# Mutations at the interface between a nanobody and a multidrug transporter

The target is a multidrug transporter from Bacillota, possibly a single domain of it.

Target sequence: MAEYEFKEKDWKLFRAKIGGWQEAYMEKLLEEYKEILSEDIPASKRFWKLEKKIREDQKNPGVLIDDMRRSTMLVNLYSLIGWQVISLEDLSDFSEDLQKKVAWFTGR

Starting nanobody, numbered sequentially along the chain: QVQLQESGGGLVQAGGSLRLSCAVSGITVDSKTMYWYRQAPGKQRELVAIITRGGMKLYADSAKGRFTISRDNTKNTVYLQMDNLKPEDTAVYYCNARVRDVEYWGQGTQVTVSS

In silico complex, binder last:
Amino acid sequence: MAEYEFKEKDWKLFRAKIGGWQEAYMEKLLEEYKEILSEDIPASKRFWKLEKKIREDQKNPGVLIDDMRRSTMLVNLYSLIGWQVISLEDLSDFSEDLQKKVAWFTGR
Amino acid sequence: QVQLQESGGGLVQAGGSLRLSCAVSGITVDSKTMYWYRQAPGKQRELVAIITRGGMKLYADSAKGRFTISRDNTKNTVYLQMDNLKPEDTAVYYCNARVRDVEYWGQGTQVTVSS
């Protein structure tokens, strides 16, 4: 199996696409938050349930990537797939070597 | 004030194991991507392992299958388990975090693997 070697074109694509992926994902999260606010439980329990949900969602790369660099691109892509922010089809414009590397890692 | 402090290095025979620790203060280890790097004498510092906020892990090819990065949020500590050590793993090992575009480094811990 060929190892993936970094390609600048993949990095430029990642930078170009990440904002749209995060926006689409956060729209889904906002619907989940609306459901929490609509639960038939006391207001204080809804408040703290939402606070906990938002705090945990910040660990999701669809919400926040704290280190967006060339050296972190692969691990961030793996994380985006693992959290179901994107799928392998979203990588169709990336280099074939990148697609194979991500598919191998995430298909296990 | 962010501070990183490595420990657990030492002298070990080839094939042996070591567990490095990185005690962290000033941030929580699950709020930032955390890194292990190493630098052998006369060489450039190189990435060894990454753990993201969400727990996704990545390893350099030289470390893959032998090294494991992990964290303990209750002790606010990042670990590097190093197994099947080889003489070429001899280096000073550093933990690293980047907070608001400022990089923080520990002072490093020496790992020496004898043949």

All structures and binding outcomes here come from computation, and none has been measured.

## CDR1 and the target's charged residues

The first candidate carries D30M and Y35R in CDR1. In the starting nanobody, D30 forms a salt bridge with target K59, and Y35 hydrogen bonds to target D67. The candidate falls far behind in the prediction and cannot be placed reliably, so the starting sequence remains the working design. Methionine cannot keep the salt bridge, and arginine adds positive charge near target R69, but either mutation could be responsible.

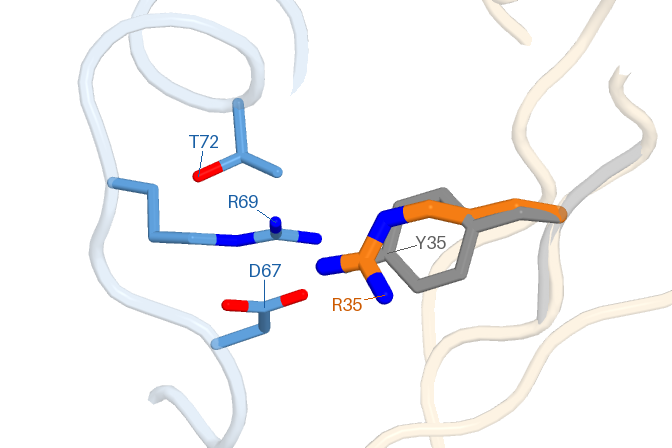
Y35R laid onto the earlier design's pose near target D67, R69 and T72, with the old side chain in gray, the new one in orange and target residues in blue. In every panel, a dashed line is a polar contact in that particular model; the discussion ignores those that don't recur across predictions.

K32Y replaces a CDR1 lysine that only grazes target D66. Predicted affinity rises, and the candidate becomes the working design. The tyrosine is just as peripheral, although the nanobody's D30 now also rests against target K59. The gain may come from a subtle change in loop shape, since direct contacts do little to explain it.

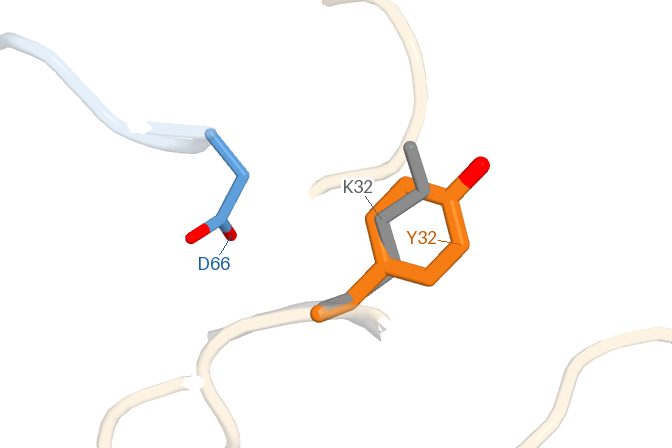
K32Y beside target D66.

## CDR2 and the surface around target V75

T52W puts the largest aromatic side chain in place of a small CDR2 threonine that lies against target V75. The candidate scores far below the working design and is dropped. No dependable binding mode emerges, which suggests that the indole ring is hard to accommodate in this particular sequence.

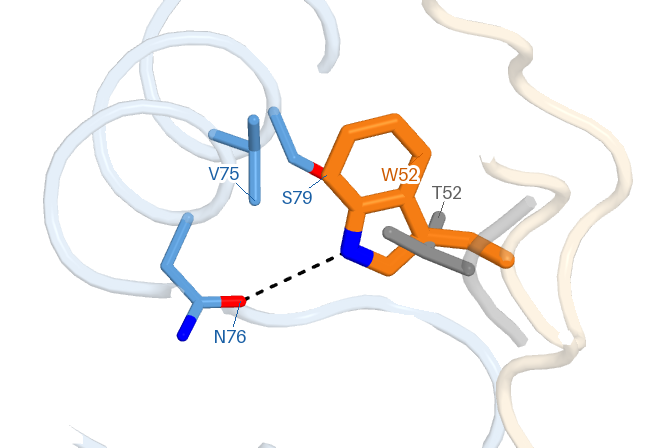
T52W with target V75, N76 and S79.

The next candidate pairs T52W with Y35K. Besides the threonine's contact with target V75, this alters a tyrosine that hydrogen bonds to target D67 and leans on target T72. Predicted affinity again decreases sharply, and neither mutation is kept. With the placement uncertain, the lysine's own effect cannot be read, except that it does not rescue the tryptophan here.

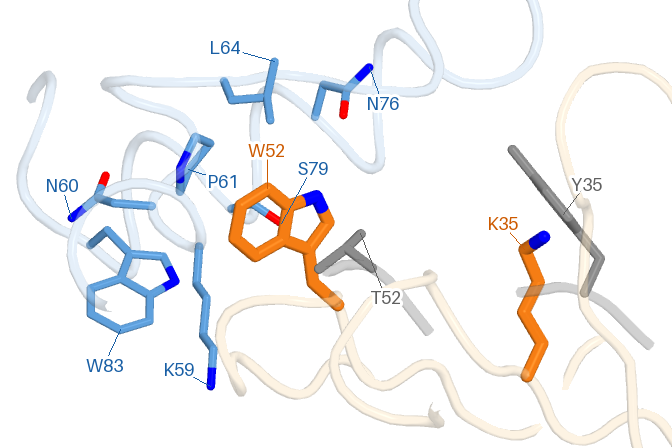
T52W and Y35K, shown with target residues including K59, L64, N76, S79 and W83.

I50V and R53D both change CDR2. I50 touches target V75, while R53 hydrogen bonds to the backbone of target Q58 and lies along target L64 and D66. This candidate comes out far behind in the prediction, without a credible pose, and is set aside. Valine shortens a hydrophobic contact, and aspartate replaces a hydrogen bond donor with a negative charge that target D66 could repel. Both may contribute.

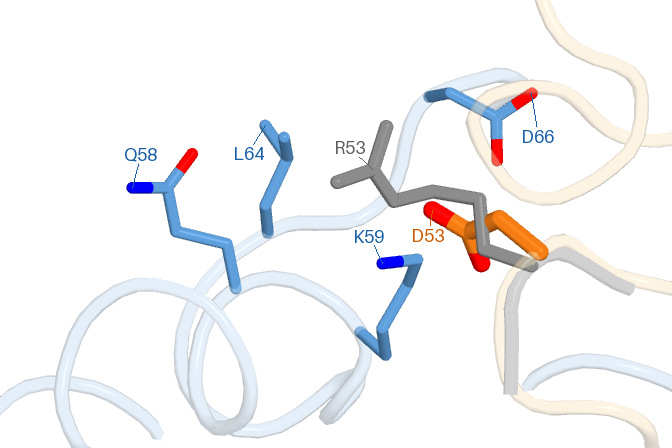
R53D laid onto the earlier design's pose, among target Q58, K59, L64 and D66.

## The target loop from D66 to R69

Y35K is next combined with R98Y in CDR3. Y35 contacts target D67 and T72, and R98 forms a salt bridge with target D67 while pressing against the like-charged target R69. Predicted affinity increases, and both mutations enter the working design.

K35 now supplies the salt bridge to target D67, and Y98 lies against target D67 and R69, although the nanobody's D30 loses its added packing with target K59. In effect, the positive charge moves from CDR3 to CDR1. K35 is itself near target R69, so some repulsion remains, but an aromatic ring is plausibly a better neighbour for that arginine than R98 is. This comparison cannot divide the credit between the mutations.

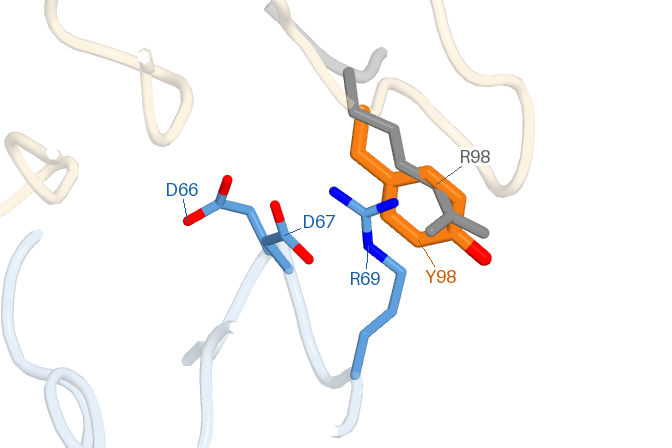
R98Y against target D66, D67 and R69.

Another candidate carries T33Y and N96K. In CDR1, T33 hydrogen bonds to target D66 through both backbone and side chain, and touches target D67. In CDR3, N96 makes only marginal contact with target R69. The candidate scores below the working design and is not retained.

Y33 still touches target D67 and reaches a new hydrogen bond with target N76, but the bonds to target D66 disappear, as does the contact of the nanobody's R53 with target L64. K96 brings another positive charge close to target R69. The new bond probably fails to offset these costs.

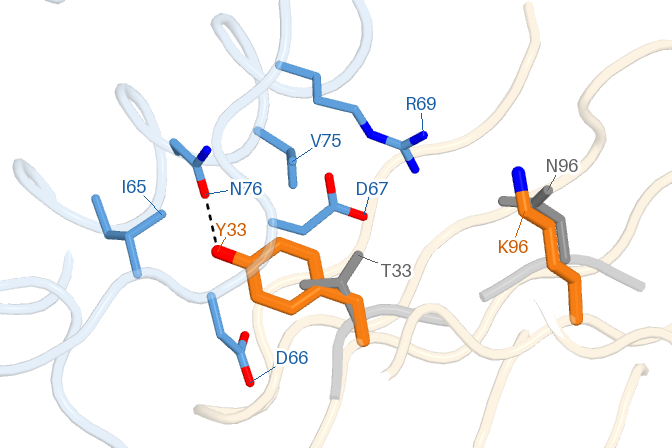
T33Y and N96K, with target residues including D66, D67, R69 and N76.

## Position 52 and the helix from V75 to W83

T52W is now tested with S31E, in a working design that contains K35 and Y98. S31 in CDR1 brushes target K59 and D66, and T52 touches target V75. The candidate comes out ahead in the prediction, and both mutations are carried forward.

E31 has no persistent partner, whereas W52 spreads across target V75, Y78 and S79. Elsewhere in the nanobody, M56 gains contact with target G82 and W83, the backbone of Y59 hydrogen bonds to target R108, and R53 leaves target L64. Broader coverage of the helix is the likely benefit. Since tryptophan fares poorly in the earlier candidates, its value seems to depend on the changes at position 31, 35 or 98.

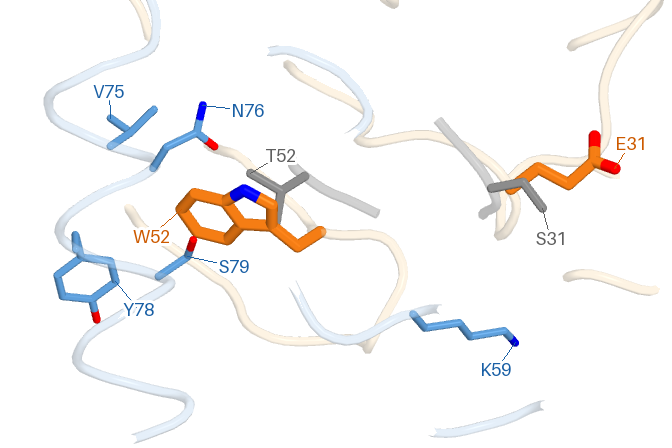
T52W and S31E, with target K59, V75, N76, Y78 and S79.

W52T restores the threonine alone, removing the ring that covers target V75, Y78 and S79. Predicted affinity falls, so the working design keeps W52. The threonine reaches only target V75, and the nanobody's M56 loses target G82 and W83. Some contacts form elsewhere, including R53 with target L64 and a backbone hydrogen bond from D30 to target K59, but they apparently do not compensate. With E31 unchanged, this comparison shows that the tryptophan itself contributes.

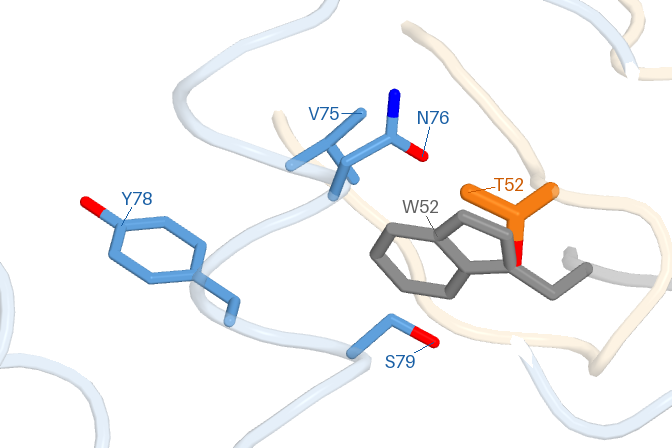
W52T facing target V75, N76, Y78 and S79.

## Polar contacts across the CDRs

R53V and E103Q alter opposite ends of the polar patch. R53 bonds to the backbone of target Q58 and lies against target K59 and D66, while E103 in CDR3 forms a salt bridge with target R69. Predicted affinity drops steeply, and the working design stands. The model finds no trustworthy arrangement, perhaps because valine cannot donate the side-chain hydrogen bond and neutral glutamine cannot form the salt bridge. The two losses cannot be separated.

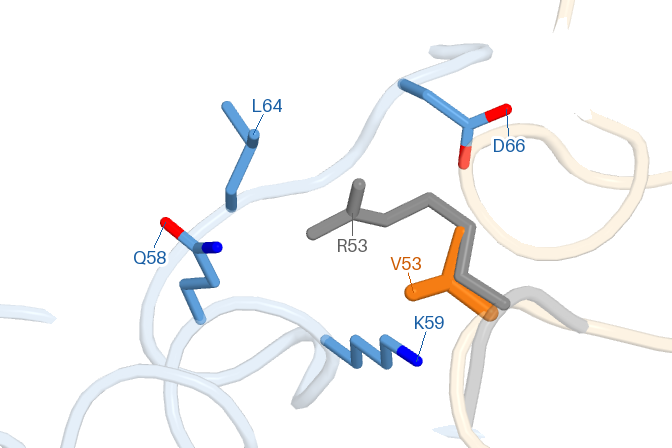
R53V laid onto the earlier design's pose, near target Q58, K59, L64 and D66.

T33L and K57E change the threonine bonded to target D66 and a CDR2 lysine that scarcely reaches target Y78. The candidate scores far below the working design and is discarded, its position on the target unresolved. Leucine, like tyrosine before it, lacks a hydroxyl close to the backbone, so the fit to target D66 is a reasonable suspect. The charge reversal at position 57 may also matter.

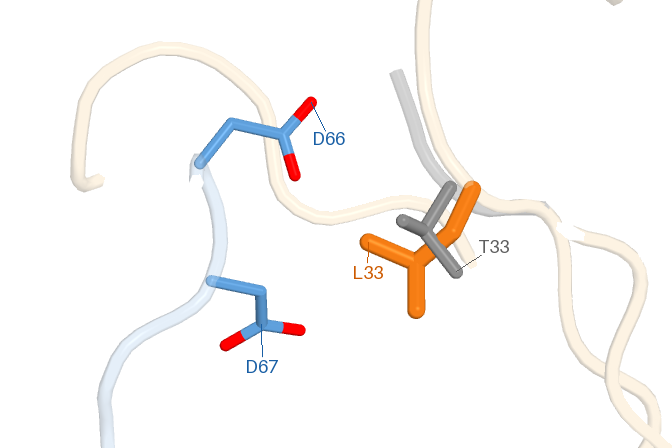
T33L beside target D66 and D67.

## Contacts along the target's helices

Y32K returns the original lysine to a position that only skims target D66, and W52I replaces the ring covering target V75, Y78 and S79. Predicted affinity decreases greatly, and neither mutation is adopted.

K32 stays peripheral, and I52 touches only target V75. The nanobody's M56 trades target G82 and W83 for V75, and its R53 trades target D66 for L64. Isoleucine is hydrophobic but seems to lack the indole's reach. Undoing the favorable K32Y mutation may explain why the decline exceeds that of W52T.

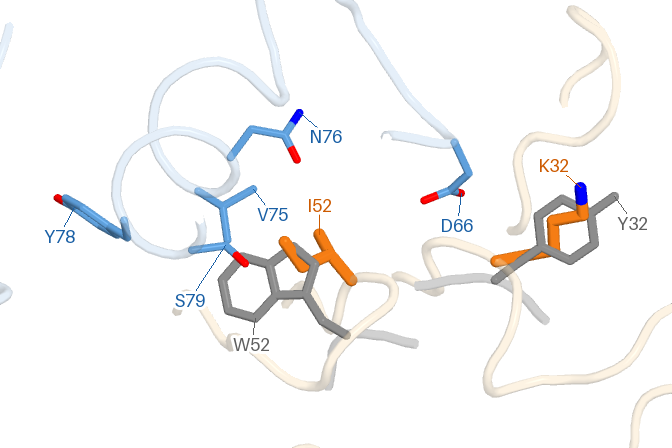
W52I and Y32K, with target D66, V75, N76, Y78 and S79.

L58Y enlarges a CDR2 leucine nestled against target V75, Y78 and F105. It comes with Y98Q, which removes the ring lying on target D67 and R69. The pair comes out far behind in the prediction and is rejected, with no well-defined complex. Tyrosine may crowd the leucine's hydrophobic site, or glutamine may be a poor substitute for the CDR3 ring.

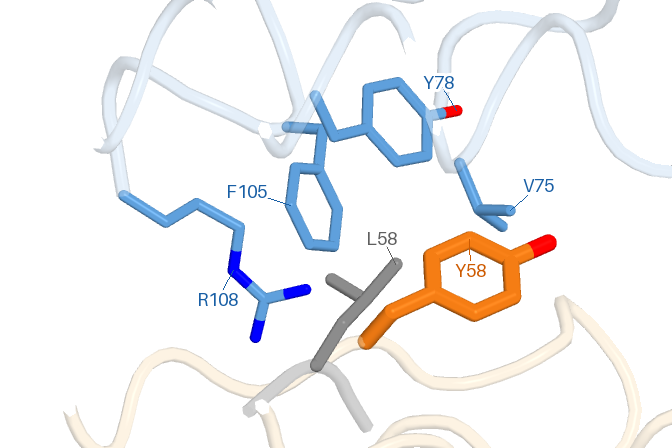
L58Y among target V75, Y78, F105 and R108.

## Positions 98 and 53 beside the target loop

Y98R alone restores the starting arginine in place of the tyrosine that contacts target D67 and R69. Predicted affinity falls sharply, and Y98 stays. No pose is reliable, even though the starting nanobody accommodates R98. One likely difference is K35: together, the two cations would compete for target D67 and concentrate positive charge beside target R69. The earlier candidates with lysine or arginine at position 35 alongside R98 also fit this reading.

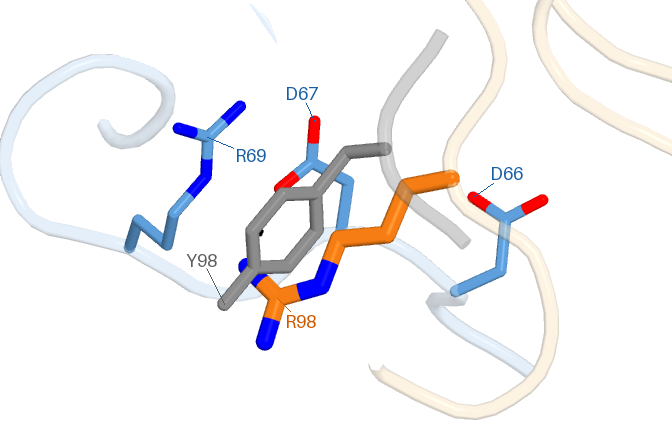
Y98R near target D66, D67 and R69.

R53K and Y98W are conservative mutations, keeping the charge next to target Q58, K59 and D66 and an aromatic ring next to target D67 and R69. The candidate scores far below the working design, which is unchanged. Its docking is uncertain. Lysine lacks arginine's flat, branched end and tryptophan is bulkier than tyrosine, so shape may matter at one or both positions.

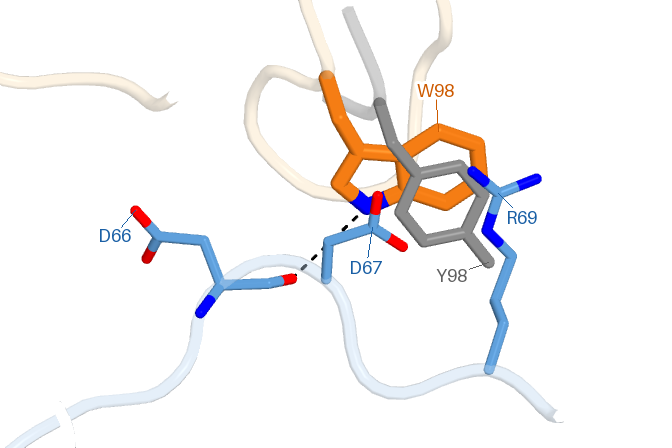
Y98W near target D66, D67 and R69.

R53H and Y98S shorten the same two side chains, which contact target Q58, K59 and D66 and target D67 and R69, respectively. Predicted affinity decreases by a wide margin, and both are left out. No convincing complex forms in the model. Histidine may not reach the backbone of target Q58, and serine retains a hydroxyl without the ring's packing surface.

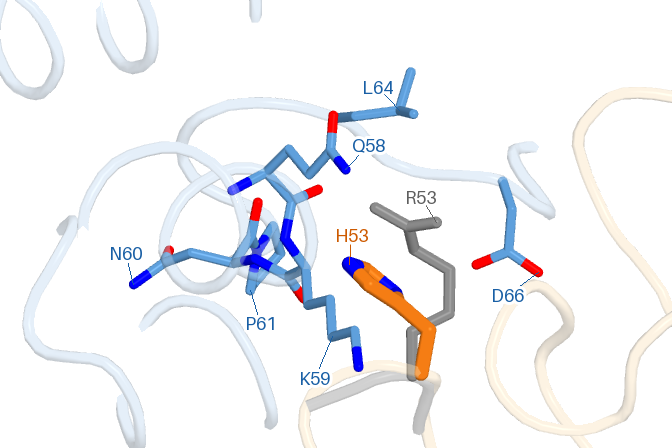
R53H laid onto the earlier design's pose, with target residues including Q58, K59, L64 and D66.

Y98L on its own puts an aliphatic side chain where tyrosine meets target D67 and R69. It comes out far behind in the prediction, lacks a dependable pose and is not kept. Leucine is uncharged, so avoiding repulsion appears insufficient. The flat ring, its polar hydroxyl or both probably suit this charged surface.

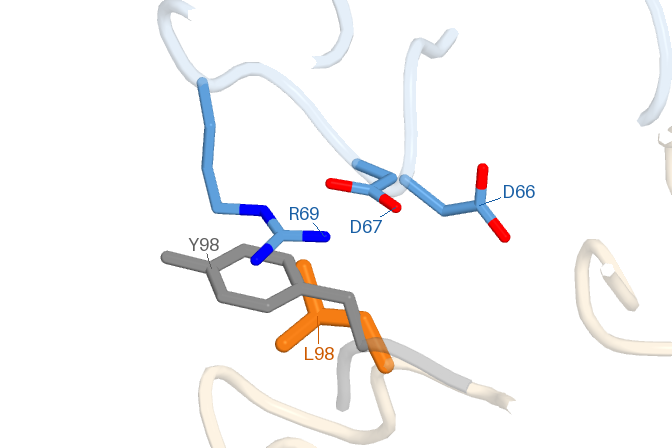
Y98L near target D66, D67 and R69.

## The complete interface

The best design overall carries S31E, K32Y, Y35K, T52W and R98Y. It scores far above the starting nanobody, and its interface is predicted with confidence.

Final sequence: QVQLQESGGGLVQAGGSLRLSCAVSGITVDEYTMKWYRQAPGKQRELVAIIWRGGMKLYADSAKGRFTISRDNTKNTVYLQMDNLKPEDTAVYYCNAYVRDVEYWGQGTQVTVSS

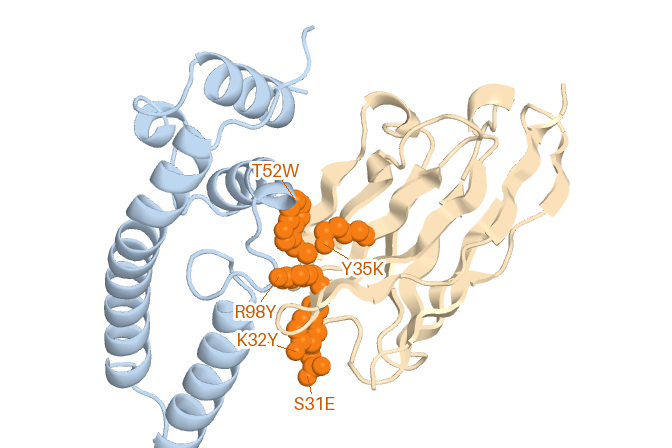
The final complex, with the target in pale blue, the nanobody in pale orange and side chains that differ from the start as orange spheres.

At the target's charged loop, the predictions favor a lysine at nanobody position 35 to pair with target D67, together with a tyrosine at 98 against target D67 and R69. The nanobody's small, polar T33 bonds to target D66, its long R53 reaches the backbone of target Q58, and its acidic D30 and E103 pair with target K59 and R69. These last four are changed only alongside other mutations, so their individual importance is inferred.

Along the target helix from V75 to W83, the predictions favor a broad aromatic side chain at position 52, flanked by the nanobody's hydrophobic I50, M56 and L58. Tryptophan helps there only in the sequence containing E31, K35 and Y98. Framework D61 extends the interface to target W104 and R108. Tyrosine is also preferred at position 32 despite little direct contact, while E31 has no demonstrated benefit of its own.

The predictions argue against adding further positive charge near target R69, especially cations at both 35 and 98. They also disfavor replacing Y98, shrinking W52 once it is accommodated, and giving up the polar contacts of T33 and R53.